# Reading a minibinder's interface with an Rrf2 family regulator

The binder covers a surface formed by helices, loops and short stretches of strand on an Rrf2 family transcriptional regulator from Bacteroidota. Nonpolar side chains lie there among several acidic ones. The 71-residue minibinder meets this surface with a helix, parts of its sheet and a loop.

Target sequence: MKFNTKTRYGLRTMIELAVQGTERGVYQKEISERQEISFKYLDQIIASLKASGLIVNSEGRMSGYILAKDPEKISVYDIYKAFEHELMIIECLKGEGKCSRERLCAAREFWNGLNDIIINYLESTSLIELAIKQEEINEGEAASMFYI

Starting binder sequence: RRARVRATVTVGGVTATDAAAISAKNTRRVSLPWGTIEYEAADDADDEEVRRRVRRARMAALRELYRRRKQ

Backbone model:
Amino acid sequence: MKFNTKTRYGLRTMIELAVQGTERGVYQKEISERQEISFKYLDQIIASLKASGLIVNSEGRMSGYILAKDPEKISVYDIYKAFEHELMIIECLKGEGKCSRERLCAAREFWNGLNDIIINYLESTSLIELAIKQEEINEGEAASMFYI
Amino acid sequence: RRARVRATVTVGGVTATDAAAISAKNTRRVSLPWGTIEYEAADDADDEEVRRRVRRARMAALRELYRRRKQ
């Protein structure tokens, strides 16, 4: 199972905004340089994040991006859904009647159980947790470079 | 010990402050979709120090929010 590239980079973008949250926000060039995502590709990522109500521009000339709401109300699953539809790890979980055995398949129930575990993990992981972990890494890197 | 900037950030109803003490000279309040920032700065505090204090206060507030939710 793979997540698409926009989802992966979108998560890193949201973490950057959560860590660097100030009045002016974070400029797209800063995100591009720090996260090593091309400026042009970030256009697509930012457009999706804005459309989902997760980020907005800060006010003023040369404004950056800021979180559109309290980061405690933003889960990893919210970010996933900005780029992808509901998580379905296999096709038969879509419930579109594509499988004639849908009501008769114990394997489908097994896969549905796994699918729920993955969704629950994404829903239970808040942007705050990832921002805290990222800041701890940043602080460790700064200290290491200072003493070397 | 004497910081040139005091920054207070509120996120999710949790407030945190970076800096121990300061004589208030310039006060600024900003309301943002994710929370609020209030800071007091000496006359010649630079923007980088303001941004650093705000970021640290915000991170402290986020750590406290996370700690409460793990209850």
């Amino acid at each position: 199972m793979k997540f698409n590239t926009k989802t992966r980079y979108g998560l890193r973008t949201m973490i950057e905004l959560a860590v660097q949250g100030t009045e002016r926000g974070v400029y797209q060039k800063e995100i591009s340089e720090r996260q090593e995502i091309s400026f042009k590709y970030l256009d697509q990522i930012i457009a999706s994040l804005k459309a989902s109500g997760l980020i907005v521009n800060s006010e003023g000339r040369m404004s950056g991006y800021i979180l559109a709401k309290d980061p405690e109300k933003i889960s990893v699953y919210d970010i996933y859904k900005a780029f992808e539809h509901e998580l379905m790890i296999i096709e038969c979980l879509k419930g579109e009647g594509k499988c004639s055995r849908e009501r008769l398949c114990a394997a489908r129930e097994f896969w549905n159980g796994l699918n729920d575990i993955i969704i629950n993990y994404l829903e239970s992981t808040s942007l705050i947790e990832l921002a805290i972990k990222q800041e701890e890494i940043n602080e460790g890197e700064a200290a290491s470079m200072f003493y070397i | 010990r004497r910081a040139r900037v005091r920054a207070t950030v509120t996120v999710g109803g949790v407030t945190a402050t970076d800096a121990a003490a300061i004589s208030a000279k310039n006060t600024r309040r900003v309301s943002l979709p994710w929370g609020t920032i209030e800071y007091e700065a000496a006359d010649d505090a630079d923007d980088e120090e303001v941004r650093r204090r705000v970021r640290r206060a915000r991170m402290a507030a986020l750590r406290e929010l996370y700690r409460r939710r793990k209850q």

All structures and binding effects described here are computed predictions, not laboratory measurements. Each design is compared with the parent, the best design up to that point, and replacements always refer to binder residues.

## Design 1: R55S

Q: R55, on the binder's helix, rests against target Q20. What follows from shortening it to serine?

A: The design is inferior by the score. S55 only grazes target V19, Q20 and G21, and binder M59 loses contact with target V19. Serine is probably too short to cover this part of the surface.

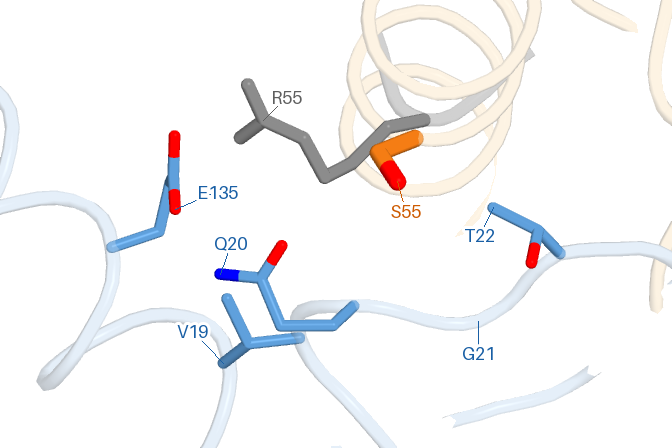
R55S near target V19, Q20, G21, T22 and E135, with the old side chain gray, the new one orange and target residues blue. The close-ups each come from a single predicted structure, whose polar contacts are dashed; the text counts only contacts that most of the models share.

## Design 2: G12V/R69K

Q: Loop residue G12 skims target D70 and E72, while helical R69 lies against E72 and forms a salt bridge with it. How do valine and lysine fare together?

A: By the score, the pair is inferior, and the binder cannot be placed reliably. Lysine keeps the positive charge, whereas valine restricts a flexible backbone. That makes G12V a plausible cause, but the two effects are not separated.

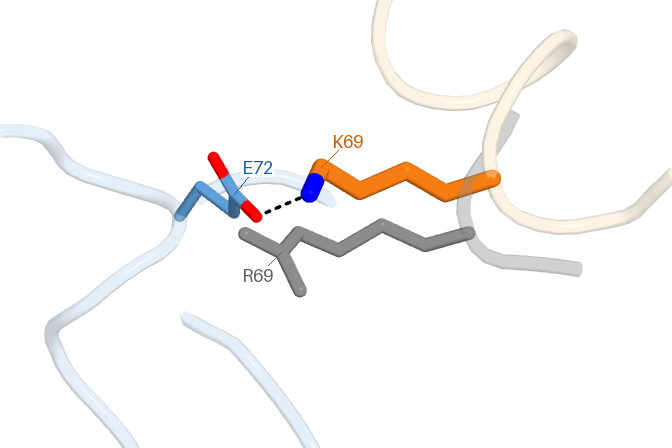
R69K beside target E72.

## Design 3: Y66W

Q: Y66, on the helix, covers target I128, E129 and I132. What does a larger aromatic ring do?

A: The design is about level with the parent. W66 keeps all three partners and also reaches target S126. Either ring seems able to cover the isoleucines, and the extra reach brings no clear advantage.

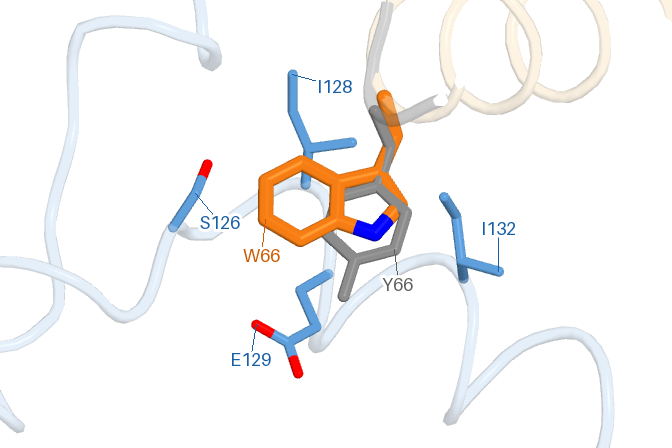
Y66W with target S126, I128, E129 and I132.

## Design 4: L62W

Q: Helical L62 sits against target I128. How does tryptophan compare?

A: It is inferior by the score. W62 touches target A18 and P71 as well as I128, and binder Y39 and R58 gain hydrogen bonds. However, binder V11 leaves target P71, V54 leaves target T22, and R28 loses its salt bridge to target E23. The bulky ring probably shifts the binder, costing more than it adds.

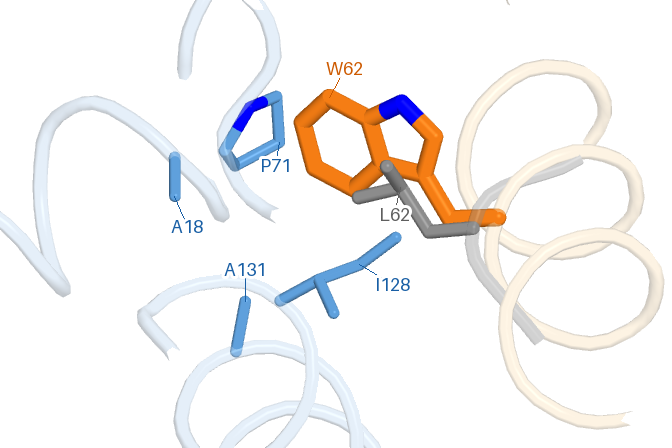
L62W among target A18, P71, I128 and A131.

## Design 5: M59D/Y66K

Q: On the helix, M59 contacts target V19, I132 and E135, and Y66 contacts target I128, E129 and I132. What happens when both become charged?

A: The result is far inferior by the score, with no dependable binding arrangement predicted. Charges probably make poor partners for the valine and isoleucines, and aspartate may also repel target E135. Neither replacement can be blamed individually.

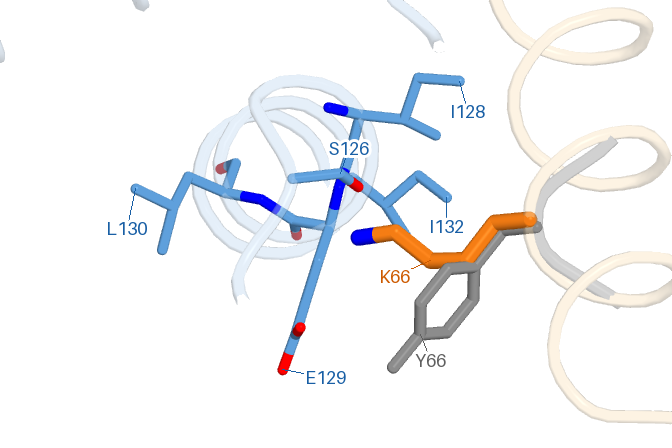
Y66K, laid onto the parent's pose, with target S126, I128, E129, L130 and I132.

## Design 6: R69N

Q: Binder R69 makes a salt bridge with target E72. What is the effect of a shorter, neutral amide?

A: The score is essentially unchanged. N69 hydrogen-bonds to E72, which suggests that a neutral polar partner can stand in for the charge pair.

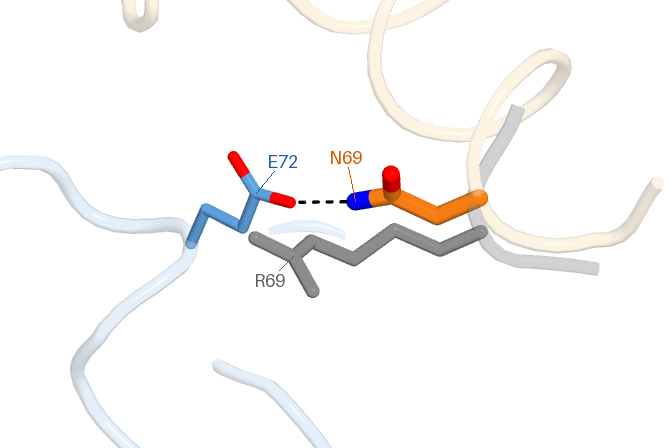
R69N beside target E72.

## Design 7: P33D

Q: P33, in a binder loop, nestles against target I66 and A68. How does aspartate fare there?

A: This design is far inferior by the score, and its position on the target becomes uncertain. Proline offers a nonpolar ring and constrains the loop. Aspartate likely removes both benefits while bringing a charge to a hydrophobic spot.

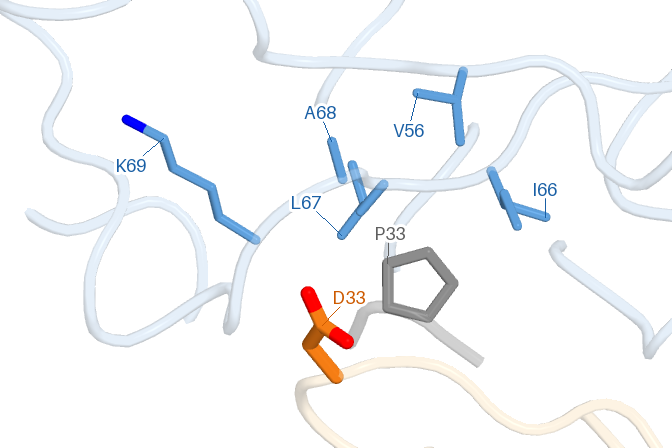
P33D near target V56, I66, L67, A68 and K69.

## Design 8: R63Q

Q: Helical R63 leans on target I132 and forms a salt bridge with target E139. What changes with glutamine?

A: Design and parent come out about even. Q63 keeps the I132 contact without the salt bridge, so that charge pair appears to contribute little. Exposed salt bridges often gain little over contact with water.

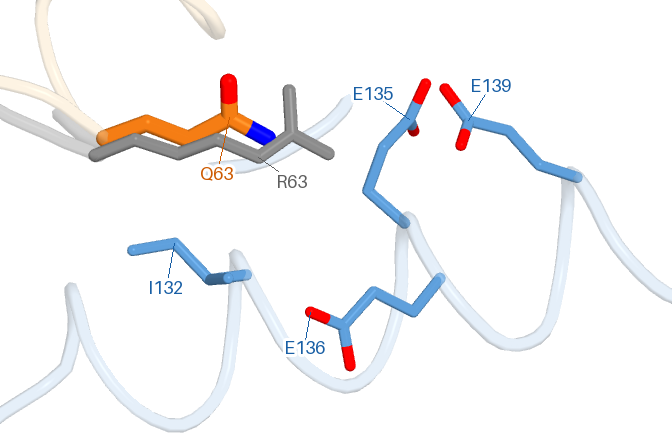
R63Q with target I132, E135, E136 and E139.

## Design 9: R55Y

Q: Binder R55 lies against target Q20. How does an aromatic side chain serve here?

A: Tyrosine is inferior by the score. It settles against target V19 and E135 instead, and binder W34 gains target G21. Meanwhile, binder R51 and V54 lose target T22, and R58 no longer rests against target A18. Together with serine's result, this suggests that the position favors a long, flexible, possibly positive side chain.

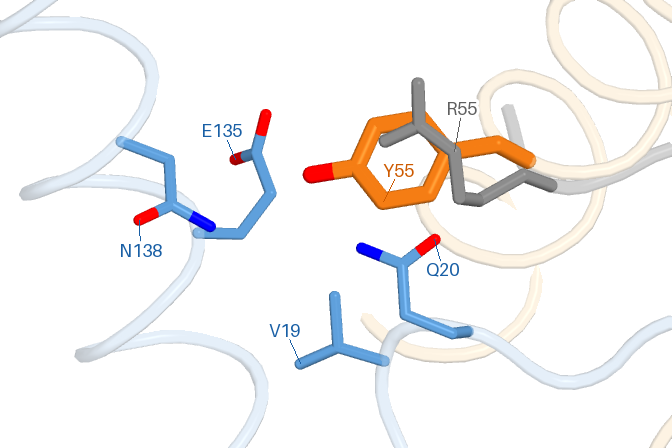
R55Y with target V19, Q20, E135 and N138.

## Design 10: R58M

Q: Helical R58 hydrogen-bonds to the backbone of target A18 and touches A18 and G21. What does nonpolar methionine do?

A: It roughly ties with the parent. M58 only brushes A18, while binder W34 picks up target K69. Arginine's hydrogen bond seems dispensable, or the new contact offsets its loss.

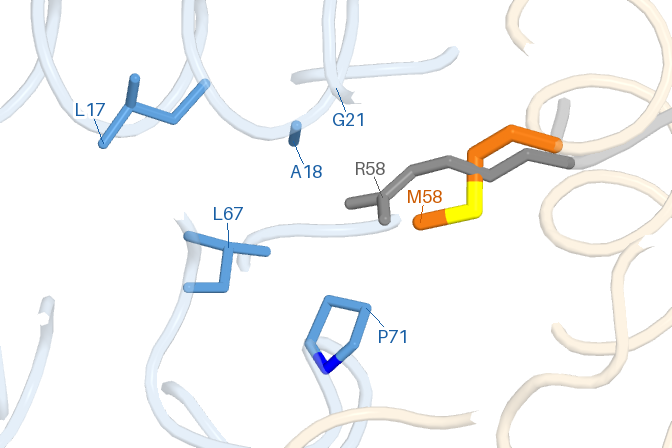
R58M among target L17, A18, G21, L67 and P71.

## Design 11: R28L/R63H

Q: Strand residue R28 forms a salt bridge with target E23, and helical R63 contacts target I132 and E139. How do leucine and histidine compare?

A: The combination is inferior by the score. L28 has no lasting target contact, H63 retains only I132, and binder M59 loses target V19. Since R63Q gives up the E139 bridge harmlessly, losing the E23 bridge is the likelier cause, though histidine may contribute.

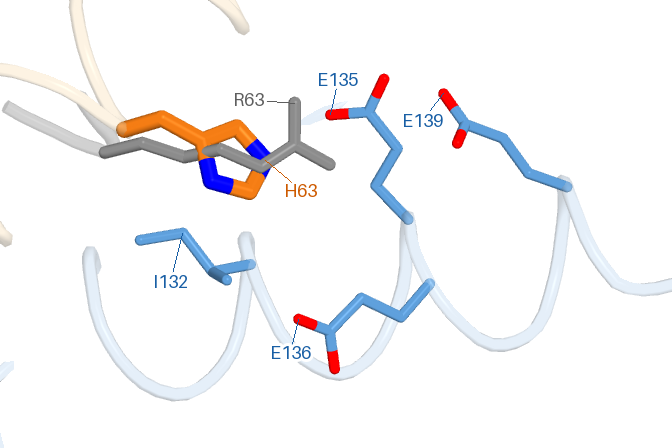
R63H with target I132, E135, E136 and E139.

## Design 12: L65E

Q: Helical L65 touches target E72 and I128. What comes of placing glutamate here?

A: The design is superior by the score and becomes the parent. E65 keeps both contacts, although it sits near the like charge of target D70. Binder V11 moves from target P71 to D70, L62 gains P71, and W34 gains target K69. A small reseating may outweigh the repulsion, but the contacts of E65 itself do not explain the gain.

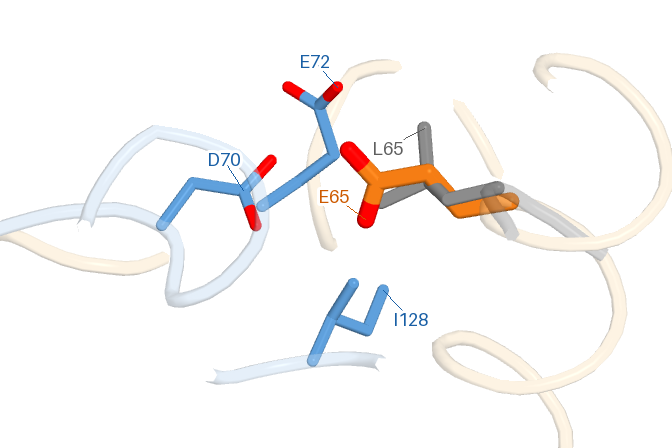
L65E with target D70, E72 and I128.

## Design 13: L32K

Q: Strand residue L32 makes only glancing contact with target T22, E23 and I66. What does lysine do near that glutamate?

A: By the score it is far inferior, and no trustworthy placement emerges. Leucine's light contacts hardly account for so large a loss. It may support the binder's fold or the neighboring P33 and W34 loop, a job that a charged side chain would do poorly.

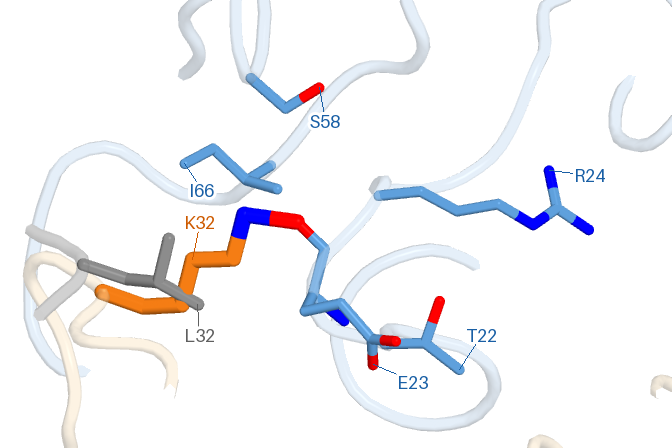
L32K near target T22, E23, R24, S58 and I66.

## Design 14: R58K

Q: Binder R58 donates a hydrogen bond to the backbone of target A18 and lies against A18 and G21. How does lysine compare?

A: Lysine is superior by the score, and R58K joins L65E in the parent. K58 hydrogen-bonds to the backbones of target A18, V19 and G21. Binder R55 trades a Q20 hydrogen bond and T22 contact for target V19 and a salt bridge to target E135.

Lysine's compact ammonium group probably suits the carbonyls where this target helix ends. Methionine's tie suggests that arginine draws little benefit from them.

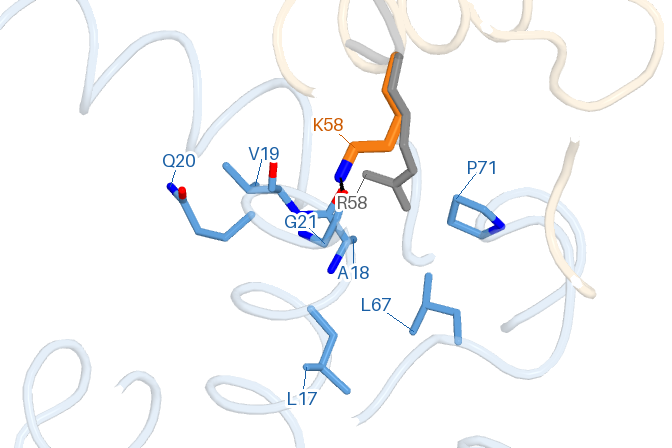
R58K among target L17, A18, V19, Q20, G21, L67 and P71.

## Design 15: V11I

Q: In the parent, strand residue V11 touches target D70. What is the effect of slightly larger isoleucine?

A: The score hardly moves, and the parent stays. I11 touches the same D70, so the extra carbon apparently finds nothing new to cover.

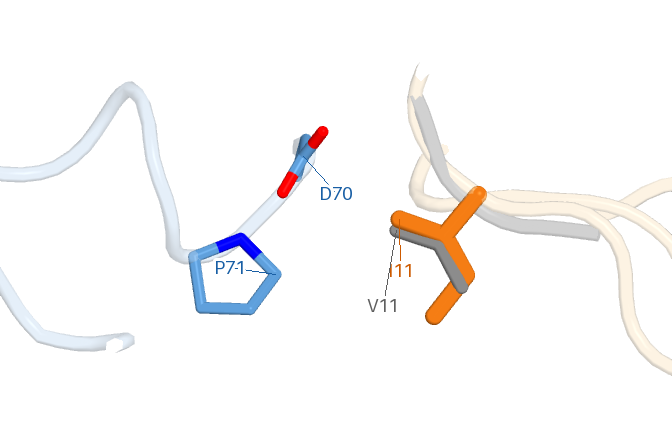
V11I near target D70 and P71.

## Design 16: L32E/Y66M

Q: Binder L32 skims target T22, E23 and I66, while binder Y66 covers target I128, E129 and I132. How do glutamate and methionine fare together?

A: The pair is far inferior by the score, leaving the binding arrangement unresolved. The resemblance to L32K suggests that position 32 tolerates neither charge. Losing the aromatic ring at 66 may also matter, but this design cannot separate the two.

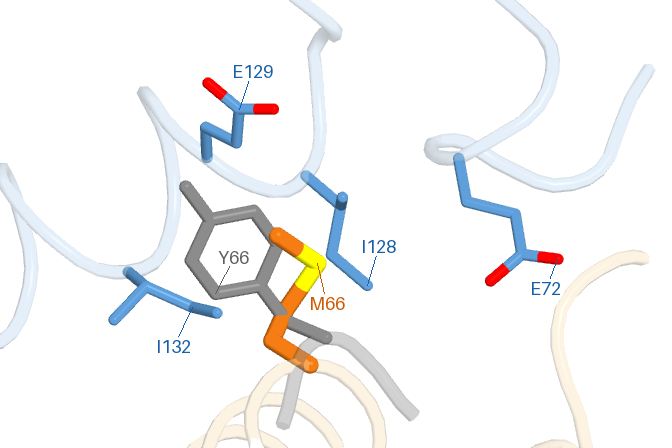
Y66M with target E72, I128, E129 and I132.

## Design 17: V11I/A41M

Q: Binder V11 touches target D70, and A41, on another strand, has no consistent target contact. What happens when both grow?

A: The design is superior by the score, and both replacements are kept. I11 still touches D70, and M41 stays clear of the target. Binder Y39 now lies against target E23 and hydrogen-bonds to it, while R28 eases away but keeps its salt bridge.

V11I alone ties with the same parent, so the gain points to A41M, by itself or together with I11. Methionine may act indirectly, by adjusting the strand that carries Y39.

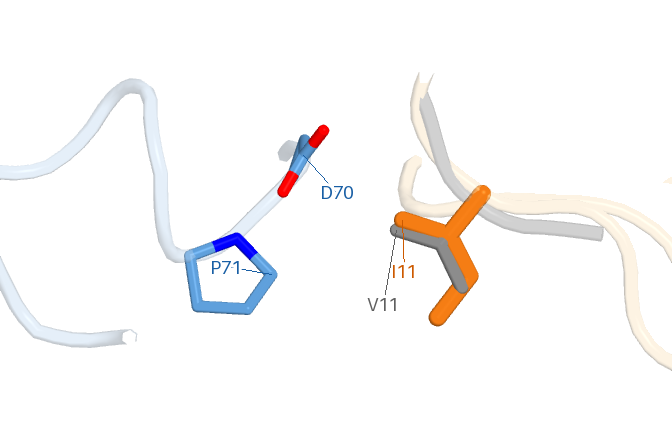
V11I near target D70 and P71.

## What this target wants from a binder

The best design overall is design 17, carrying V11I/A41M/R58K/L65E. It is far superior to the start by the score, and its interface is predicted with confidence.

Final binder sequence: RRARVRATVTIGGVTATDAAAISAKNTRRVSLPWGTIEYEMADDADDEEVRRRVRRAKMAALREEYRRRKQ

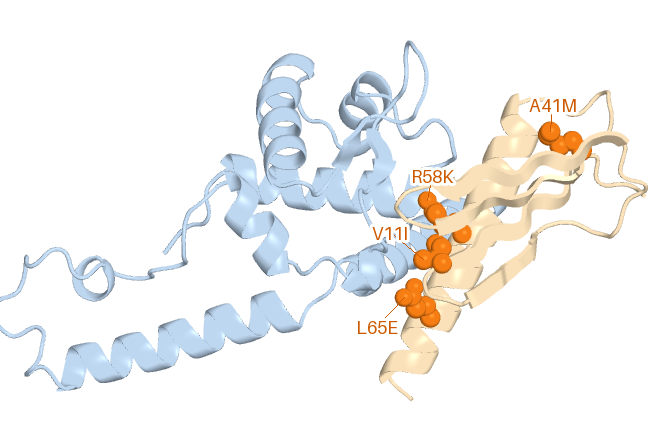
The whole final complex, with the target pale blue, the binder pale orange and side chains that differ from the start as orange spheres.

The predictions favor nonpolar cover for target P71, I128 and I132, supplied by binder M59, L62 and Y66. Leucine suits position 62 better than tryptophan, while either tyrosine or tryptophan serves at 66. Binder P33 and W34 cover target I66, L67, A68 and K69, with L32 probably supporting them.

Among polar contacts, the predictions favor lysine at binder position 58, facing the backbone of target A18, V19 and G21, and arginine at 55 beside target Q20. Target E23 is met by binder R28 and Y39. Neutral amides can replace the arginines at binder 63 or 69. E65 and M41 belong to favored designs, though their benefits may be indirect.

The predictions argue against charge at binder 32, aspartate at 33, serine or tyrosine at 55, and tryptophan at 62. The pairs M59D/Y66K, G12V/R69K, R28L/R63H and L32E/Y66M are also disfavored, although the share of each replacement remains uncertain.